Engineer: Which surface of the target, ribosomal protein bL17 from Legionella pneumophila, does this minibinder cover?

Target sequence: MRHRNSGRSFSRTSSHRKAMFSNMCCSLIEHELIRTTLPKAKDLRRYIEPLITVSKSDSVASRRRAFDILRSKSAVGKLFTDLGPRFAKRPGGYIRIIKCGYRDGDNAPMAIVELMDRPVSSDDTEE

Starting binder: MTKKELEKAIEELYEEVKRLGRDGEPDVQFLFDIIELAKTTPNLKFAKKIYYEAVELYKEIIQ

In silico complex, binder last:
Amino acid sequence: MRHRNSGRSFSRTSSHRKAMFSNMCCSLIEHELIRTTLPKAKDLRRYIEPLITVSKSDSVASRRRAFDILRSKSAVGKLFTDLGPRFAKRPGGYIRIIKCGYRDGDNAPMAIVELMDRPVSSDDTEE
Amino acid sequence: MTKKELEKAIEELYEEVKRLGRDGEPDVQFLFDIIELAKTTPNLKFAKKIYYEAVELYKEIIQ
């Protein structure tokens, strides 16, 4: 006897959602491959592609706009010094989304999101 | 906190969230999303940041 789920009208998750997408963008920029749910992978495209487009024109204003989304100086740095030049001649299609099964905790459809034109990694990231 | 210690903490949180049996709730589904991102983030500082955000949401969910 319970089916009434309207009690969470103001949800903590809405405040966390902006942080989540910011974090996903940072992870994708830094590591060029992430795993997330398929719906979030599709939404991530809407955030990351404008960021890459903005990164093609390196300026104080462009970096500030990117920082407002990313909130990470290291991610903004890589975006403008690496990804902007890398994708300068590519008109679009900066990421690839690959379906990769289901998460066992809640059976969510999962996907891998990766940047196109990834440099060949010669080894693990041991330091 | 080492990378291995963080990975263990993330797995423990994931198991705790599964144990709630509330996987149909949108907040819990979102918590799974945050945990997944922490798990697949190689940078230690960044993965730790994401993990603590997951812990904060978890605490709010269980009150």

Analyst: It covers a helical patch with methionines and basic side chains, the neighboring strands, and an acidic loop. Helices 2 and 3 of the binder make most of the contacts, while helix 1 reaches the loop. All structures and outcomes here are computed, and none is measured.

Engineer: Each step is compared with the parent, the best design so far. What comes of K18R with P42S?

Analyst: The pair ranks lower and is dropped. In the parent, K18 on helix 1 forms a salt bridge with target D104 and rests against G105, while loop residue P42 meets target H31. The variant cannot be placed reliably, so the loss cannot be traced to either swap.

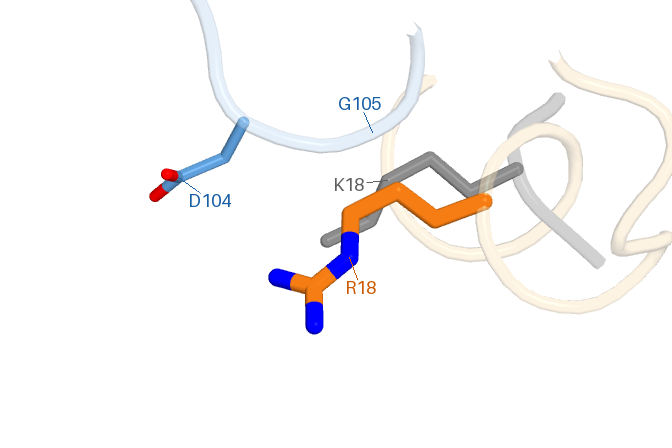
K18R near target D104 and G105, with the old side chain gray, the new one orange and target residues blue. Throughout, dashed lines are the polar contacts of just the one model drawn; the text follows the consensus of the predictions, so the two can differ.

Engineer: What about L57W and E60D, on helix 3?

Analyst: The ranking is about level, so the parent stays. Tryptophan keeps leucine's contact with target H16 and extends to R12, and the shorter aspartate still pairs with target R12. The added surface brings no evident benefit in this combination.

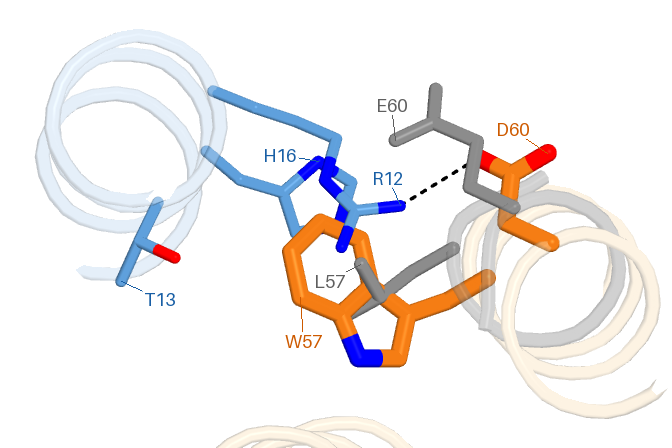
L57W and E60D beside target R12, T13 and H16.

Engineer: How does F30E, on helix 2, fare?

Analyst: It is predicted to boost binding and becomes the parent. Phenylalanine lies against target H16, R17, M20 and K40. Glutamate touches target T13 and R17 and forms salt bridges with R17 and K40. A flexible, polar side chain probably suits these basic surroundings better than an aromatic ring.

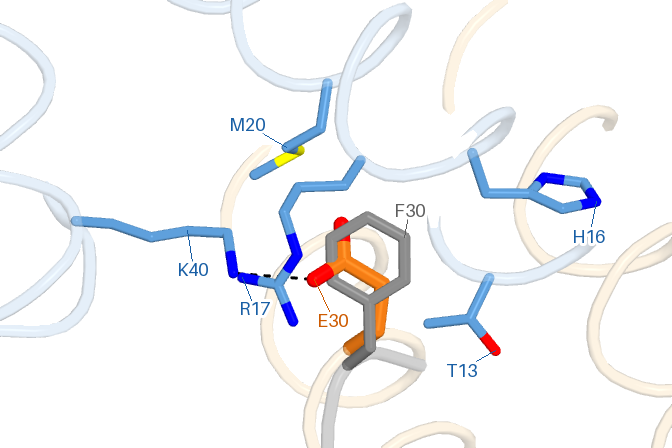
F30E among target T13, H16, R17, M20 and K40.

Engineer: And T40S together with E53D?

Analyst: That is a predicted gain, and both swaps carry forward. Position 40 on helix 2 only grazes target R35 with either residue. On helix 3, E53 hydrogen-bonds to target N23, whereas D53 merely brushes H16, A19 and N23. Both side chains shrink, but these contacts do not explain the improvement.

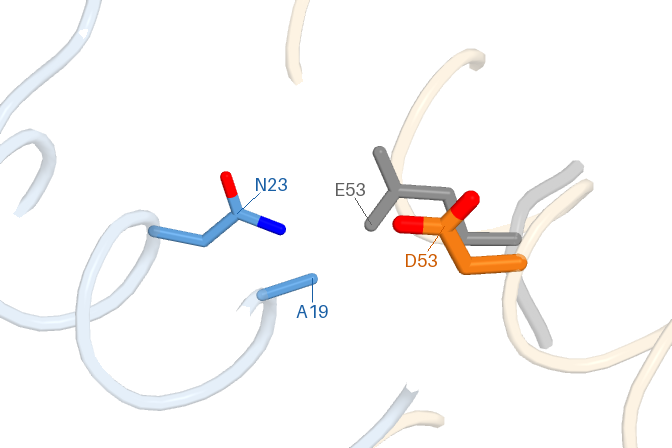
E53D near target A19 and N23.

Engineer: What happens with L57N and E60N?

Analyst: They are expected to reduce affinity sharply, and the parent stands. L57 sits against target H16, while E60 contacts target R12 and hydrogen-bonds to H16. No dependable pose emerges for the variant. Asparagines would remove both a nonpolar surface and a negative charge from this end of helix 3, and either could matter.

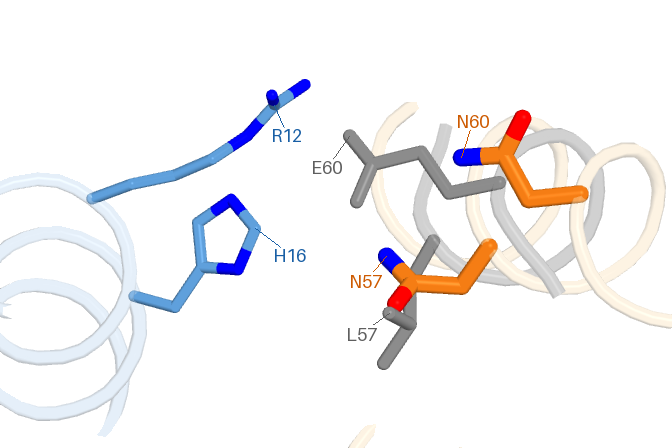
L57N and E60N with target R12 and H16.

Engineer: What do D23P, Q29K, N43S and F46L do together?

Analyst: They rank higher, and all four enter the parent. On helix 2, K29 makes a salt bridge with target D106, which glutamine hardly reaches. In a binder loop, S43 gains a backbone hydrogen bond to target H31, where asparagine has no stable contact. Position 23 still lies against target D106, and position 46 against target C26 and S27. The new polar links may help, but no swap is isolated.

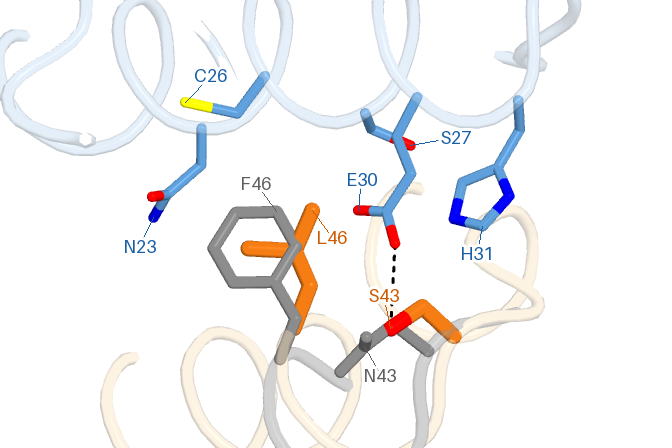
F46L and N43S near target N23, C26, S27, E30 and H31.

Engineer: How about P23Y, E30W, D33H and D53Q?

Analyst: The set is computed to be strongly unfavorable and is discarded. In the parent, P23 touches target D106 and D53 skims target H16 and A19. E30 pairs with target R17 and K40, and D33 with target K40 and R103. The variant's placement is uncertain. Replacing acids with rings opposite a basic patch is a plausible cause, though the effects cannot be separated.

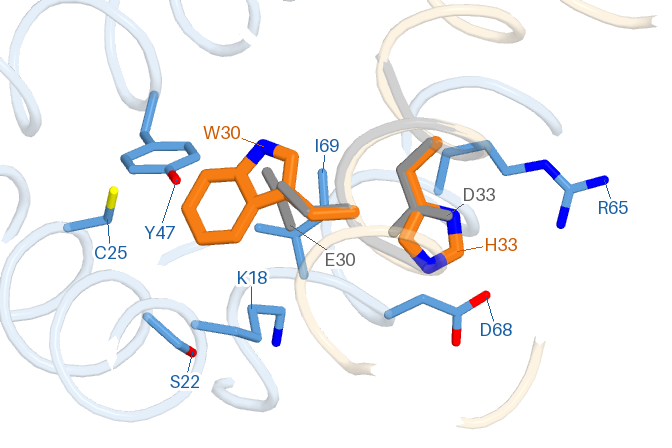
E30W and D33H, with the old binder overlaid on the new pose, near target K18, S22, C25, Y47, R65, D68 and I69.

Engineer: What does Y14K do on helix 1?

Analyst: Predicted binding is essentially unchanged, so tyrosine stays. Y14 hydrogen-bonds to target D104 and the backbone of G105, and lysine substitutes a salt bridge to D104. Elsewhere, target R12 changes partners from binder E60 to D27. These look like roughly even trades.

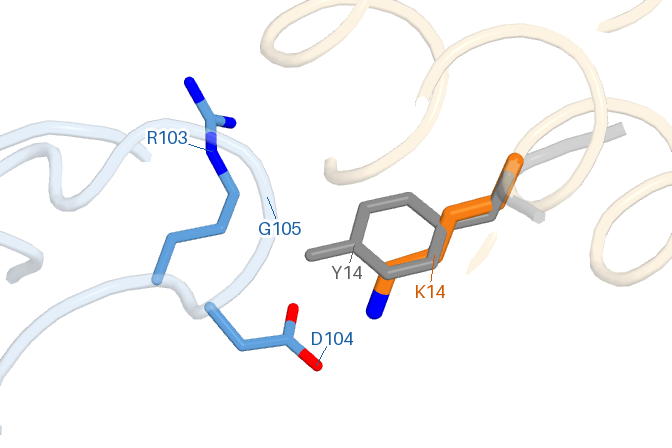
Y14K beside target R103, D104 and G105.

Engineer: And D53S, on helix 3?

Analyst: It ranks about the same and is not kept. Aspartate only grazes target H16 and A19, and serine only H16, which suggests a peripheral position. The salt bridge from binder E30 to target R17 also disappears without evident cost.

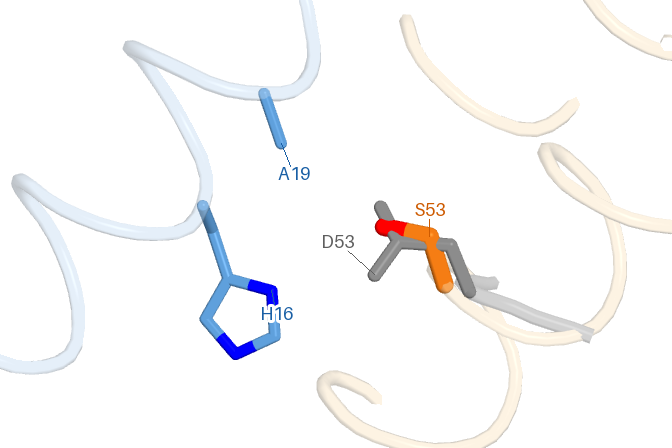
D53S near target H16 and A19.

Engineer: What is the result of Y14K, K29N, L46F and D53E?

Analyst: A large predicted loss, so the parent remains. K14 now scarcely reaches target D104, and N29 lacks lysine's salt bridge to target D106. F46 contacts target N23 and C26 instead of C26 and S27, while E53 regains its hydrogen bond to target N23. Binder K49 also comes near the like charge of target R71. A looser hold on the acidic loop may contribute, although Y14K alone is neutral.

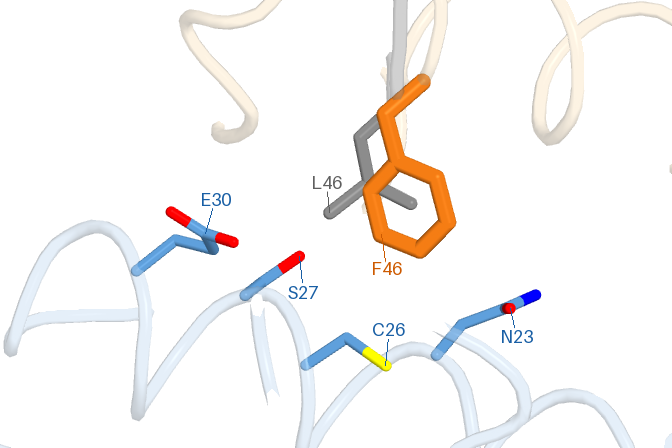
L46F among target N23, C26, S27 and E30.

Engineer: How does the binder respond to E30Q?

Analyst: Its rank hardly moves, and glutamate is retained. Glutamine still lies against target R17 but forms no salt bridge with R17 or K40. The predicted gain from F30E may therefore owe more to replacing the ring with a polar chain than to charge, though a new bridge from binder D27 to target R12 could compensate here.

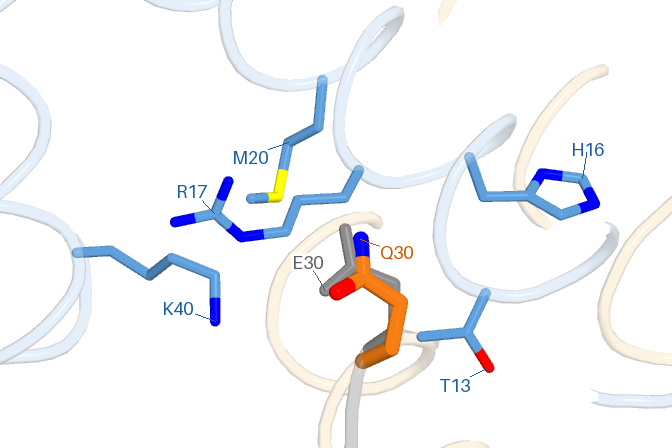
E30Q with target T13, H16, R17, M20 and K40.

Engineer: What about F32L, on helix 2?

Analyst: It is computed to be neutral, leaving the parent in place. Phenylalanine covers target R103, G105 and D106, while leucine covers only D106, and binder Y14 and K18 lose their bonds to target D104. The backbone hydrogen bond to target R103 survives, which may be why the smaller side chain is tolerated.

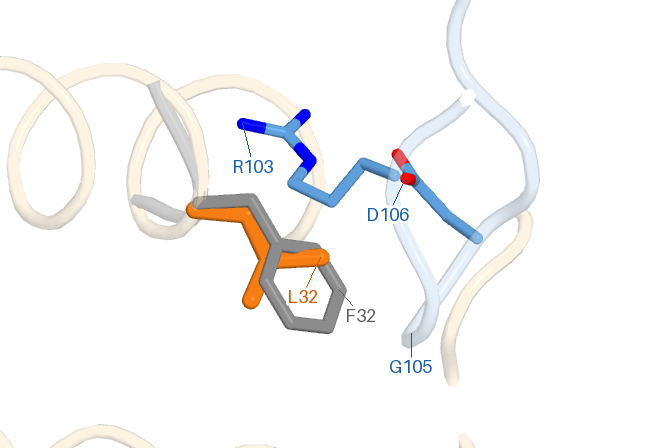
F32L beside target R103, G105 and D106.

Engineer: Where do Y14E, K18R, K29L and I34W lead?

Analyst: They are predicted to diminish binding greatly, and none is kept. E14 loses tyrosine's hydrogen bonds, R18 only brushes target D104 and G105, and L29 touches target D106 without a salt bridge. W34 keeps isoleucine's contact with target M20 and adds A19. Losing polar links to the acidic loop while placing an acid nearby probably hurts, and tryptophan's bulk may too.

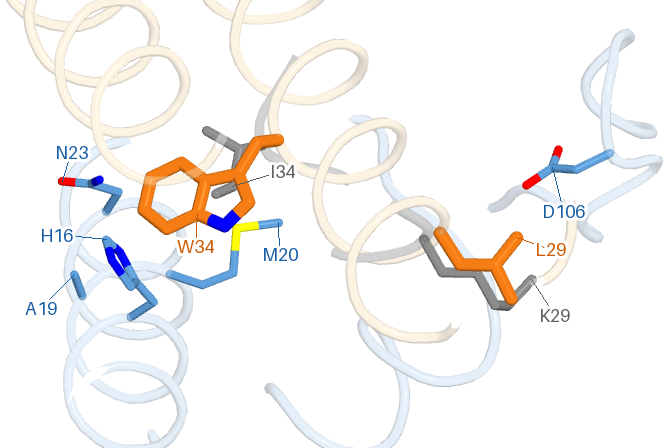
I34W and K29L near target H16, A19, M20, N23 and D106.

Engineer: And E30Y on its own?

Analyst: It ranks far lower, so glutamate stays. Tyrosine gives up the salt bridges to target R17 and K40, yet lies against H16, R17, M20 and K40 and hydrogen-bonds to the backbone of H16 and R17. More contact need not mean a better design. Since uncharged glutamine is tolerated, the likelier problem is an aromatic ring at this site.

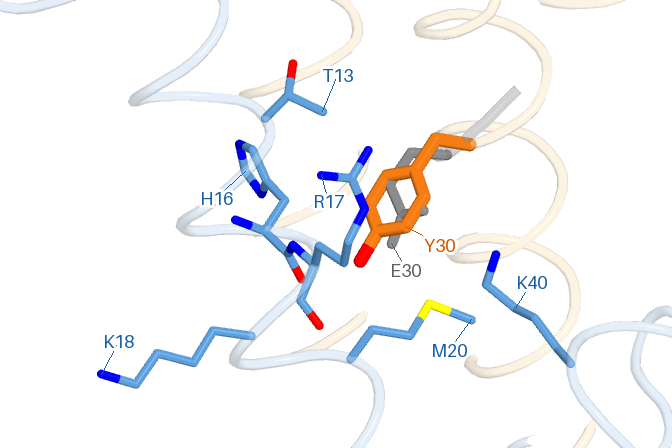
E30Y among target T13, H16, R17, K18, M20 and K40.

Engineer: What does S40D do at the end of helix 2?

Analyst: Expected affinity is much the same, and serine remains. Both residues hydrogen-bond to the backbone of target R35. Aspartate also leans on target I34 and R35 but makes no salt bridge there, so its charge seems to add little.

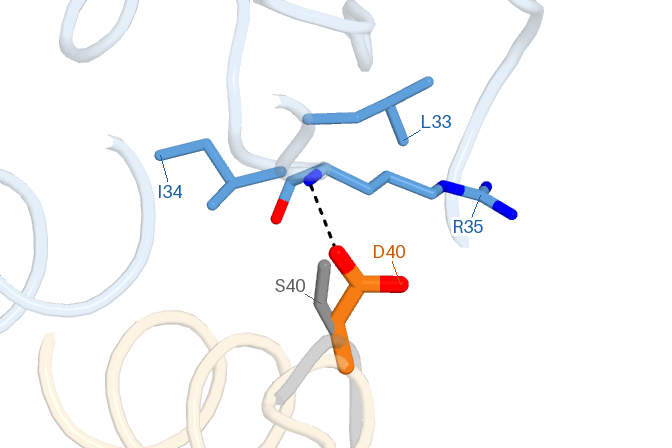
S40D next to target L33, I34 and R35.

Engineer: How do Y14H, E30T, I34W and E60H turn out?

Analyst: They bring a large predicted loss and are set aside. H14 lacks tyrosine's hydrogen bonds to the acidic loop. T30 touches target H16 instead of pairing with R17 and K40, and H60 loses glutamate's bonds to target R12 and H16. W34 adds target H16 to its M20 contact, while binder L37 leaves M20. With several regions disturbed, no single swap can be blamed.

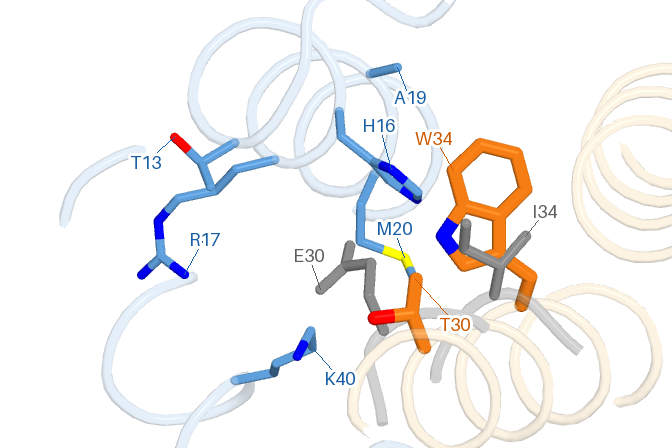
E30T and I34W with target T13, H16, R17, A19, M20 and K40.

Engineer: Which design is best overall?

Analyst: The one carrying D23P, Q29K, F30E, T40S, N43S, F46L and E53D. It ranks far higher than the start, and its interface is predicted with confidence.

Final binder: MTKKELEKAIEELYEEVKRLGRPGEPDVKELFDIIELAKSTPSLKLAKKIYYDAVELYKEIIQ

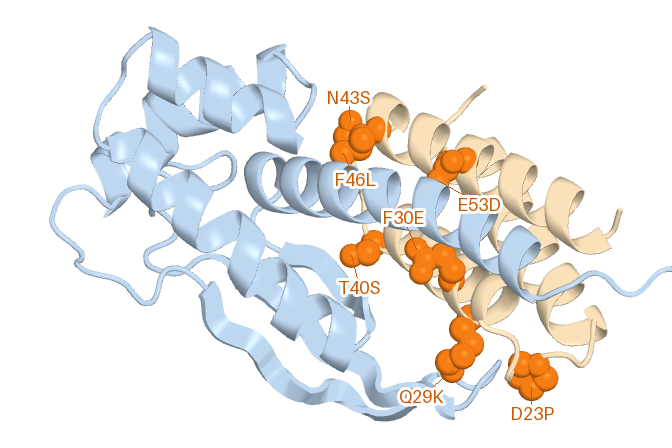
The final complex, with the target pale blue, the binder pale orange and side chains that differ from the start as orange spheres.

Engineer: So what does this target want from a binder?

Analyst: The predictions favor a nonpolar center flanked by matching charges. Binder I34 and L37 cover target M20, with L37 also reaching M24, and binder L46 lies over target C26 and S27. Binder acids face the basic residues: E30 meets target R17 and K40, D33 meets K40 and R103, E36 meets R35, and E60 meets R12. The target's acidic loop, D104 to D106, takes hydrogen-bond donors and positive charges from binder Y14, K18 and K29. Backbone hydrogen bonds link binder positions 32, 40 and 43 to the target. Many of these roles rest on modelled contacts rather than isolated swaps.

The clearest preference is at binder position 30, where glutamate or glutamine is favored and aromatic rings are best avoided. Positions 14, 32, 40 and 53 each tolerate the single swap tried. The predictions also disfavor asparagines at both 57 and 60, K18R paired with P42S, and combinations that strip several polar links from the acidic loop or the basic patch.